# Varying a nanobody against a Shewanella outer membrane protein

The starting design is a 119-residue nanobody (VHH) that sits against the loops and adjoining strands of an outer membrane protein beta-barrel domain-containing protein from Shewanella. All structures and binding effects described here are computed, not measured.

Target sequence: MIVFDEVTMMKINTILAATLCSSLMVANAQAADVDYFIGAGTGYQTDTINGDVIKDTDGLPIILRAGVVINEQHRVTGTFSYMEDKFSIGEQDYKHEQYSWLVSYDYLIPVAKNTQLFMGVTAGGNDNKVAGKASADFTWGGQAGVTYQWNEHFSSDLGYRYLEQDYSKNGVDIDNSQQVYLTLDYKF

Starting nanobody: EVQLVESGGGVVQPGGSLRLSCAASGFTFSSKYMSWVRQAPGKGPEWVSWISRIGFSTFYADSVKGRFTISRDNSKNTLYLQMNSLRPEDTALYYCATDNGIDGYYDSSSQGTLVTVSS

Residues are numbered sequentially along each chain, without an antibody numbering scheme.

The nanobody's Ser52, Arg53, Ile54 and Phe56 gather around target Glu72, while its Phe59 lies along target Pro110 to Lys113. Salt bridges join binder Lys32 to target Glu152, binder Arg53 to target Asp35, and binder Asp99 and Asp103 to target Lys113. Each round mutates the reference, meaning the best design so far, and is compared with it.

## Round 1: Ser52Phe/Arg53Tyr

Binder Ser52 hydrogen-bonds to target Glu72. Its neighbour Arg53 makes a backbone hydrogen bond to the same glutamate and pairs with target Asp35, although it also lies near the target's positive Lys187.

With both turned aromatic, the design ranks far worse and has no reliably predicted pose. Phenylalanine lacks serine's hydroxyl and tyrosine lacks arginine's charge, so the pair probably suits this acidic patch poorly.

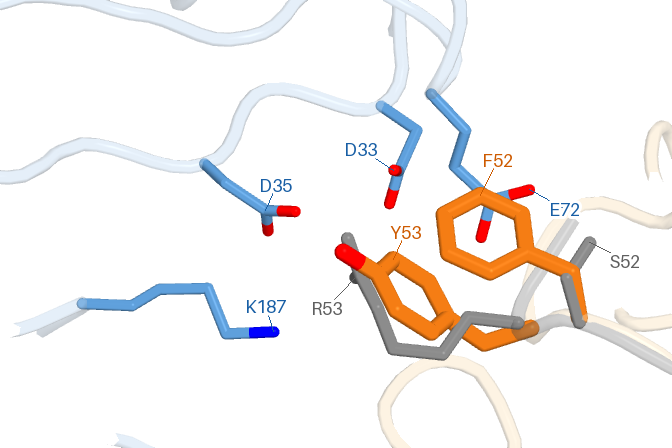
Ser52Phe/Arg53Tyr laid onto the reference pose, with old side chains in gray, new ones in orange, and target Asp33, Asp35, Glu72 and Lys187 in blue. These views use one predicted model apiece and draw its polar contacts as dashes; some don't hold up in repeat predictions, and the text doesn't count them.

## Round 2: Arg53Tyr/Phe59Trp

Tyrosine again replaces the arginine paired with target Asp35, while tryptophan enlarges the ring resting on target Pro110, Val111, Ala112 and Lys113.

The modelled interaction gets much weaker, and the nanobody cannot be placed with confidence. The lost charge, the larger ring or both could be responsible.

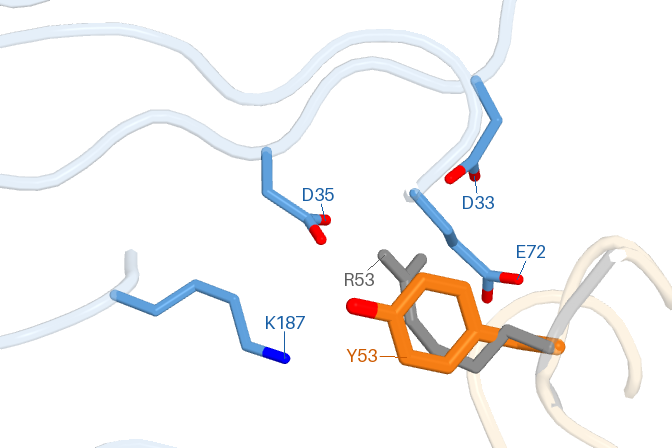
Arg53Tyr laid onto the reference pose, beside target Asp33, Asp35, Glu72 and Lys187.

## Round 3: Lys32Asn/Asp99Ile/Asn100Thr

In the reference, binder Lys32 and Asp99 form salt bridges with target Glu152 and Lys113, respectively. Binder Asn100 only grazes the target loop from Trp150 to Glu152.

This variant ranks far worse, with no dependable pose. Removing two charge pairs at once is a plausible cause, though the mutations cannot be judged separately.

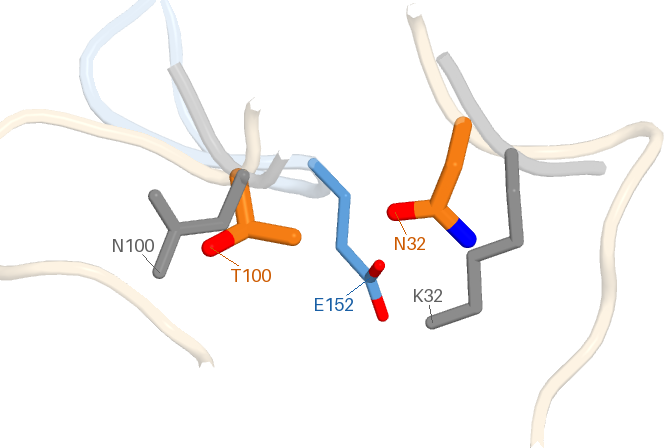
Lys32Asn and Asn100Thr near target Glu152.

## Round 4: Arg53Lys/Ile102Ala

One mutation swaps the positive side chain facing target Asp35 for another. The second trims binder Ile102, which brushes target Trp150.

The modelled interaction gets stronger, and both mutations enter the reference. Lys53 keeps the backbone hydrogen bond to target Glu72 and bridges to both Asp33 and Asp35, while Ala102 still brushes Trp150. At target Glu152, binder Asn100 gains a backbone-to-backbone hydrogen bond and binder Lys32 loses its packing but keeps its salt bridge. Lysine may fit the two aspartates better, although the smaller residue at 102 could also contribute.

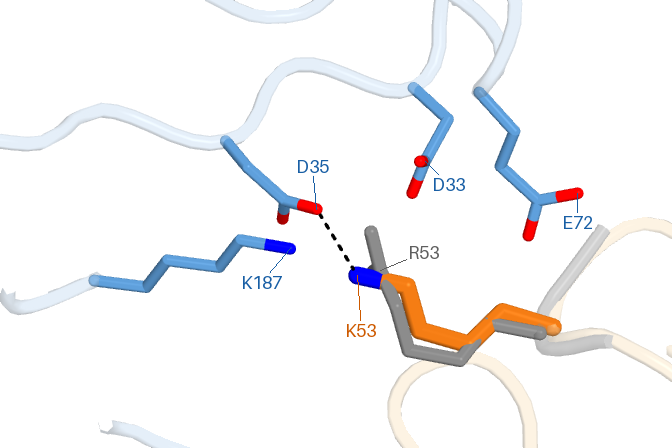
Arg53Lys among target Asp33, Asp35, Glu72 and Lys187.

## Round 5: Ser57Gly/Tyr106Gly

Glycine replaces binder Ser57, which rests against target Pro110, and binder Tyr106, which has no lasting contact with the target.

The variant ranks better and becomes the reference. Gly57 hardly reaches Pro110, but binder Trp47 now packs against target Lys113 and binder Asp103 hydrogen-bonds to target Asn151. Target Glu152 loses its backbone bond to binder Asn100 and is no longer close to the like charge of binder Asp107. The benefit seems indirect, perhaps because glycine lets the loops settle differently.

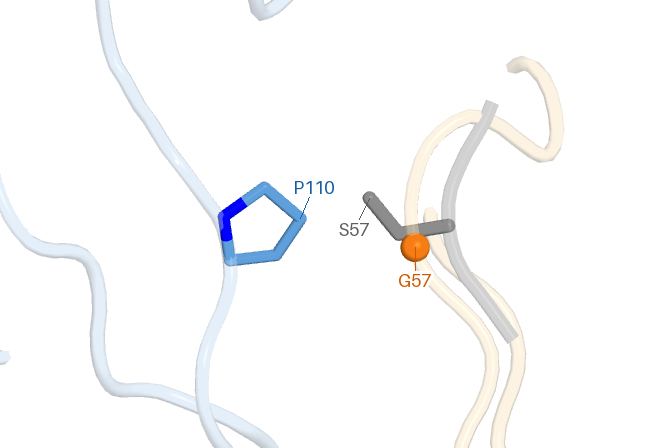
Ser57Gly beside target Pro110.

## Round 6: Lys32His/Tyr33Ser

Binder Lys32 holds the salt bridge to target Glu152, and the adjacent Tyr33 lightly touches target Glu72, Gln149 and Lys187.

A much weaker modelled interaction follows, and the pose shifts. His32 packs against Glu152 without a salt bridge, and Ser33 skims target Asn114. Binder Phe56 gains a backbone bond to Glu72, but the binder's bonds from Ala102 and Asp103 to target Trp150 and Asn151 disappear. Binder Asp99 also loses its bridge to target Lys113 and ends up near the negative Glu152. Histidine is mostly neutral, which suggests that the lysine's charge, perhaps with the tyrosine's bulk, helps orient the nanobody.

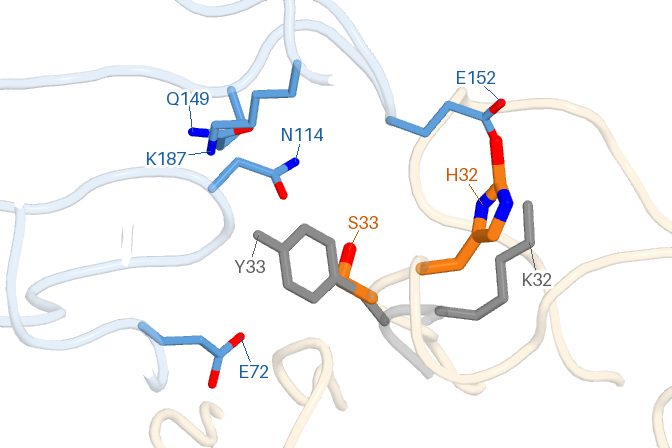
Lys32His/Tyr33Ser with target Glu72, Asn114, Gln149, Glu152 and Lys187.

## Round 7: Ile54Tyr/Phe59Gln

Binder Ile54 nestles against target Asp33, Asn71 and Glu72, with a backbone hydrogen bond to the last. Binder Phe59 covers target Pro110 to Lys113.

The pair ranks far worse, and no convincing pose emerges. Tyrosine may be too large for the isoleucine's place, and flexible, polar glutamine is probably a poor substitute for a flat hydrophobic ring.

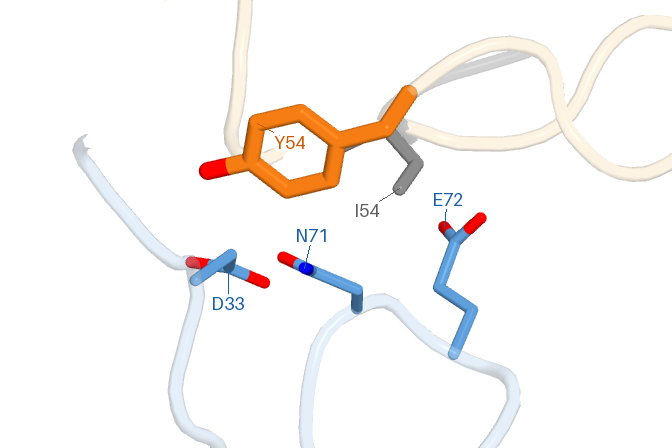
Ile54Tyr against target Asp33, Asn71 and Glu72.

## Round 8: Ile54Arg/Gly101Ala

Arginine takes the isoleucine's place beside target Asp33, Asn71 and Glu72. Alanine adds a methyl group at binder Gly101, which makes glancing contact with target Asn114 and Trp150.

The modelled interaction weakens sharply, leaving the pose uncertain. Acidic neighbours do not guarantee that a positive charge will help: position 54 may depend more on compact packing, though the alanine's part is unresolved.

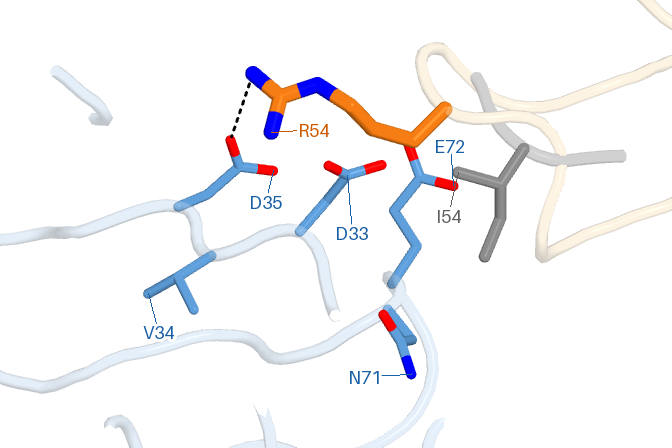
Ile54Arg near target Asp33, Val34, Asp35, Asn71 and Glu72.

## Round 9: Phe56Pro/Asp103Asn

The ring of binder Phe56 lies against target Glu72, Gln73 and Pro110. Binder Asp103 both packs against and hydrogen-bonds to target Asn151.

The design ranks far worse. Pro56 only grazes target Asn71, Glu72 and Gln73, and Asn103 keeps just a faint contact with Asn151. Proline restricts the backbone and removes its amide hydrogen, so a strained loop may matter more than the missing contacts.

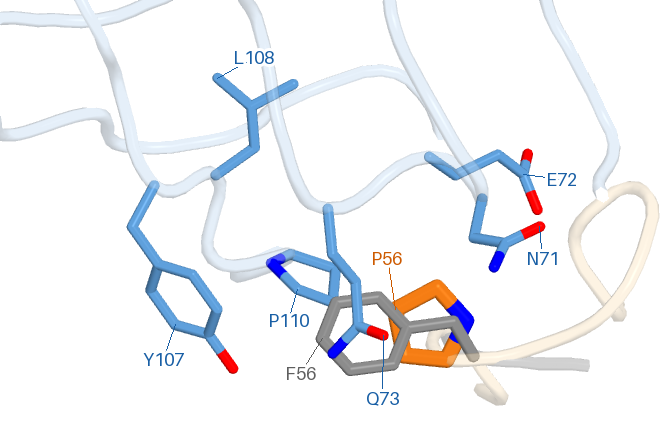
Phe56Pro with target residues including Asn71, Glu72, Gln73 and Pro110.

## Round 10: Lys32Leu/Ser52Tyr/Phe59Tyr

These mutations alter the lysine paired with target Glu152, the serine bonded to target Glu72 and the ring spanning target Pro110 to Lys113.

Together they make the modelled interaction far weaker, with no trustworthy pose to inspect. A lost salt bridge, crowding at 52 and an extra hydroxyl at 59 are all possible causes.

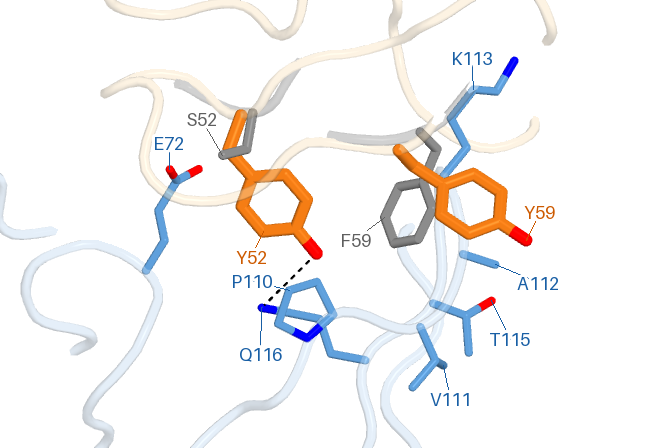
Ser52Tyr and Phe59Tyr with target residues including Glu72 and Pro110 to Lys113.

## Round 11: Ser52Asn/Phe56Asn/Asp103Ser

Binder Ser52 and Asp103 hydrogen-bond to target Glu72 and Asn151, respectively, while binder Phe56 covers target Glu72, Gln73 and Pro110.

The ranking is about the same, so the reference stays. Asn52 packs against Glu72, Asn56 scarcely reaches Gln73 and Pro110, and Ser103 has no steady partner. Binder Tyr33 gains a hydrogen bond to Glu72, and binder Ile54 trades its packing against target Asp33 and Glu72 for Gln73. These adjustments may offset the losses, and neither the ring at 56 nor the aspartate at 103 appears indispensable.

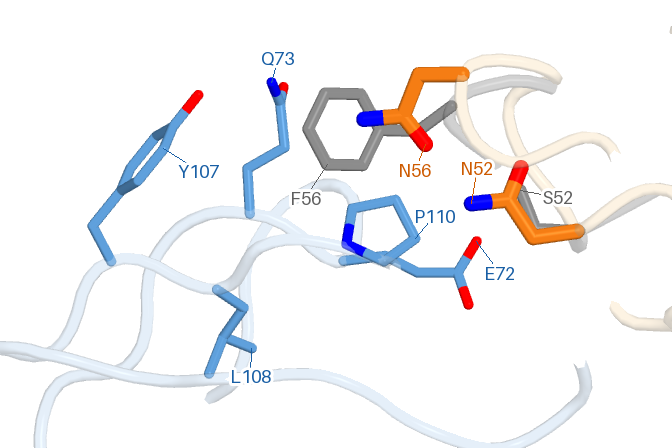
Ser52Asn and Phe56Asn near target Glu72, Gln73, Tyr107, Leu108 and Pro110.

## Round 12: Ile54Leu/Phe56Thr/Gly101Leu

Binder Ile54 and Phe56 both press against target Glu72 and its surroundings, while binder Gly101 skims target Asn114 and Trp150.

This combination ranks worse. Leu54 keeps the isoleucine's contacts, Thr56 hydrogen-bonds to Glu72, and Leu101 only brushes Trp150. Binder Lys32 and Tyr33 gain packing against target Glu152 and Gln149, and binder Trp50 bonds to target Asn114, while binder Asp103 loses its bond to target Asn151. These mixed changes do not clearly explain the decline.

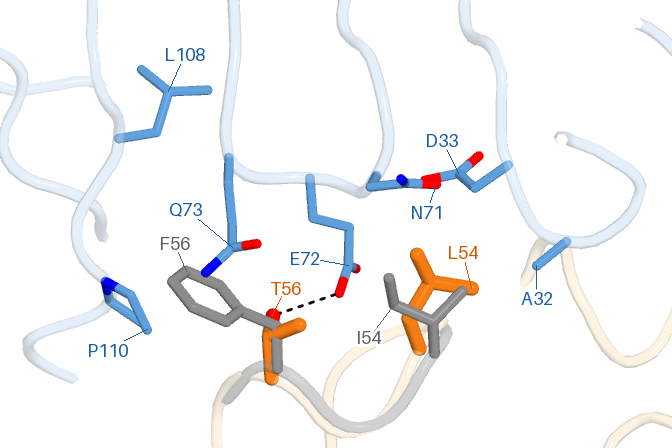
Ile54Leu and Phe56Thr with target residues including Asp33, Asn71, Glu72, Gln73 and Pro110.

## Round 13: Phe56Thr/Gly57Ala/Gly101Leu

Threonine again replaces the ring over target Glu72, Gln73 and Pro110, and leucine the glycine near target Asn114 and Trp150. This time binder Ile54 stays, and alanine replaces Gly57 at the edge of target Pro110.

The modelled interaction gets stronger, and all three mutations are carried forward. Thr56 hydrogen-bonds to Glu72 and packs against Gln73, Ala57 rests on Pro110, and Leu101 lies against target Lys113 and Asn151. Binder Tyr33 gains a hydrogen bond to target Gln149, while binder Trp47 stops packing against Lys113.

This variant differs from that of round 12 only at 54 and 57. Keeping isoleucine, adding alanine or both therefore make the difference, possibly by seating the loops so that Leu101 can pack.

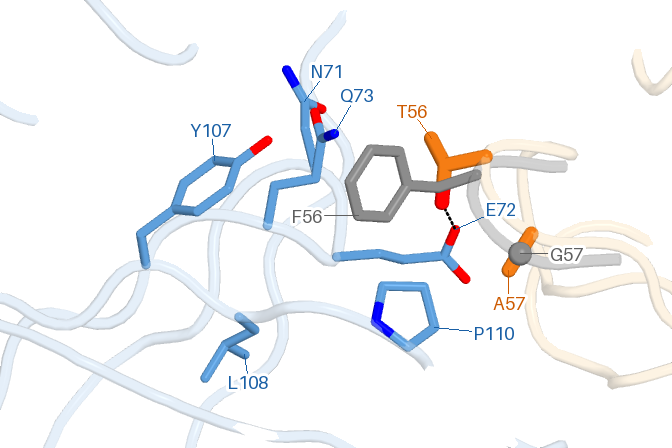
Phe56Thr and Gly57Ala with target residues including Glu72, Gln73 and Pro110.

## Round 14: Lys53Tyr/Ala102Leu

In the current reference, binder Lys53 bridges to target Asp35, contacts Glu72 and lies near Lys187. Binder Ala102 packs against target Trp150 and shares a backbone hydrogen bond with it.

The variant ranks worse. Tyr53 keeps the backbone bond to Glu72 and hydrogen-bonds to target Lys187 and the backbone of Glu152. Leu102 retains the alanine's contacts and reaches target Tyr148, but binder Tyr33 loses its bond to target Gln149. The added contacts probably fail to repay the lost salt bridge, consistent with the other Tyr53 variants in rounds 1 and 2.

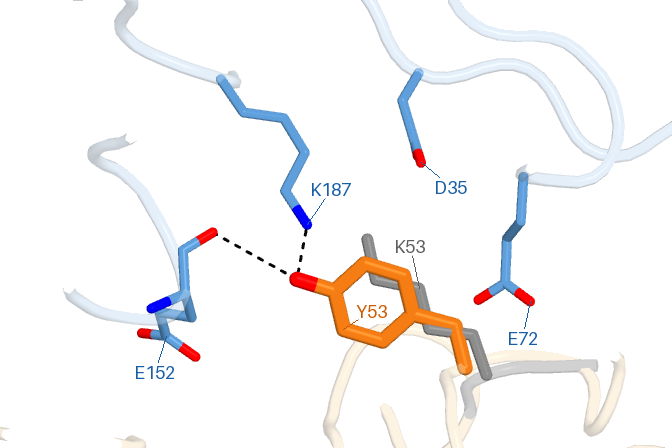
Lys53Tyr among target Asp35, Glu72, Glu152 and Lys187.

## Round 15: Trp50Tyr/Ser52Arg

Binder Trp50 leans on target Lys113, and binder Ser52 hydrogen-bonds to target Glu72.

The modelled interaction gets weaker. Tyr50 still packs against Lys113, and Arg52 forms a salt bridge with Glu72 while reaching target Pro110 and Gln149. However, binder Ile54 loses its packing and backbone bond to Glu72, and binder Tyr33 switches its hydrogen bond from Gln149 to Glu72. The long arginine may gain its contacts at its neighbours' expense, though the smaller ring at 50 could also cost something.

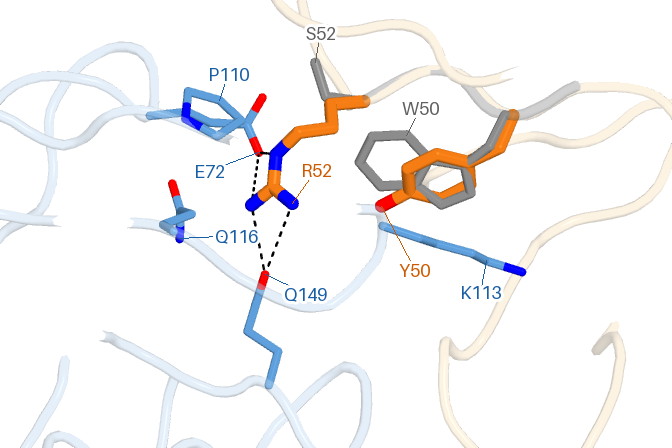
Trp50Tyr/Ser52Arg with target Glu72, Pro110, Lys113, Gln116 and Gln149.

## Round 16: Thr56Leu/Phe59Ile

Aliphatic side chains replace binder Thr56, which bonds to target Glu72 and packs against Gln73, and binder Phe59, which lies along target Pro110 to Lys113.

The design ranks far worse, and its placement is uncertain. Leucine cannot supply threonine's side-chain hydrogen bond, and isoleucine probably covers the target less well than a flat ring.

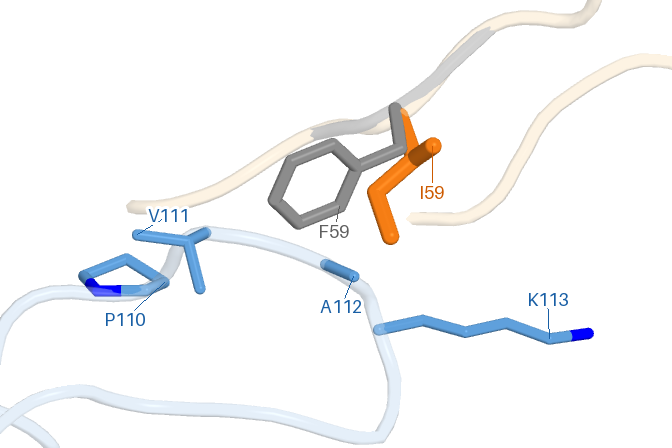
Phe59Ile laid onto the reference pose, beside target Pro110, Val111, Ala112 and Lys113.

## The final design and what the target wants

The best design is the reference from round 13, which ranks far better than the start. It carries Arg53Lys/Phe56Thr/Ser57Ala/Gly101Leu/Ile102Ala/Tyr106Gly, and its interface is predicted with confidence.

Final nanobody: EVQLVESGGGVVQPGGSLRLSCAASGFTFSSKYMSWVRQAPGKGPEWVSWISKIGTATFYADSVKGRFTISRDNSKNTLYLQMNSLRPEDTALYYCATDNLADGYGDSSSQGTLVTVSS

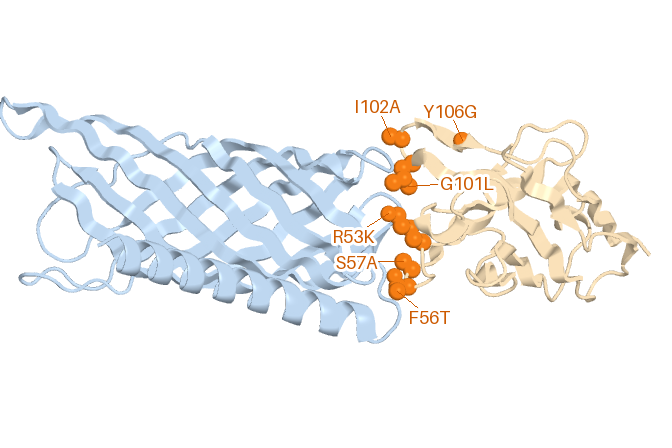
The whole final complex, with the target in pale blue, the binder in pale orange and side chains that differ from the start as orange spheres.

Every round changes several residues, so preferences at single positions are inferences. Around target Asp33, Asp35 and Glu72, the predictions favor a binder with a small polar residue at 52, a positive one at 53 and isoleucine at 54. Threonine at 56 and alanine at 57 work in combination, meeting target Glu72, Gln73 and Pro110.

Along target Pro110 to Lys113, the favored binder offers the rings of Phe59 and Trp50 and the negative charge of Asp99. Facing target Gln149 to Glu152, it supplies a salt bridge from Lys32, packing from Leu101, and hydrogen bonds from Tyr33, Asp103 and the Ala102 backbone.

The predictions disfavor variants that remove the binder's charges at 32, 53 or 99, put bulky residues at 52 or proline at 56, or replace Ile54 or Phe59. Extra contacts appear to help most when the charge pairs and close packing at these positions are preserved.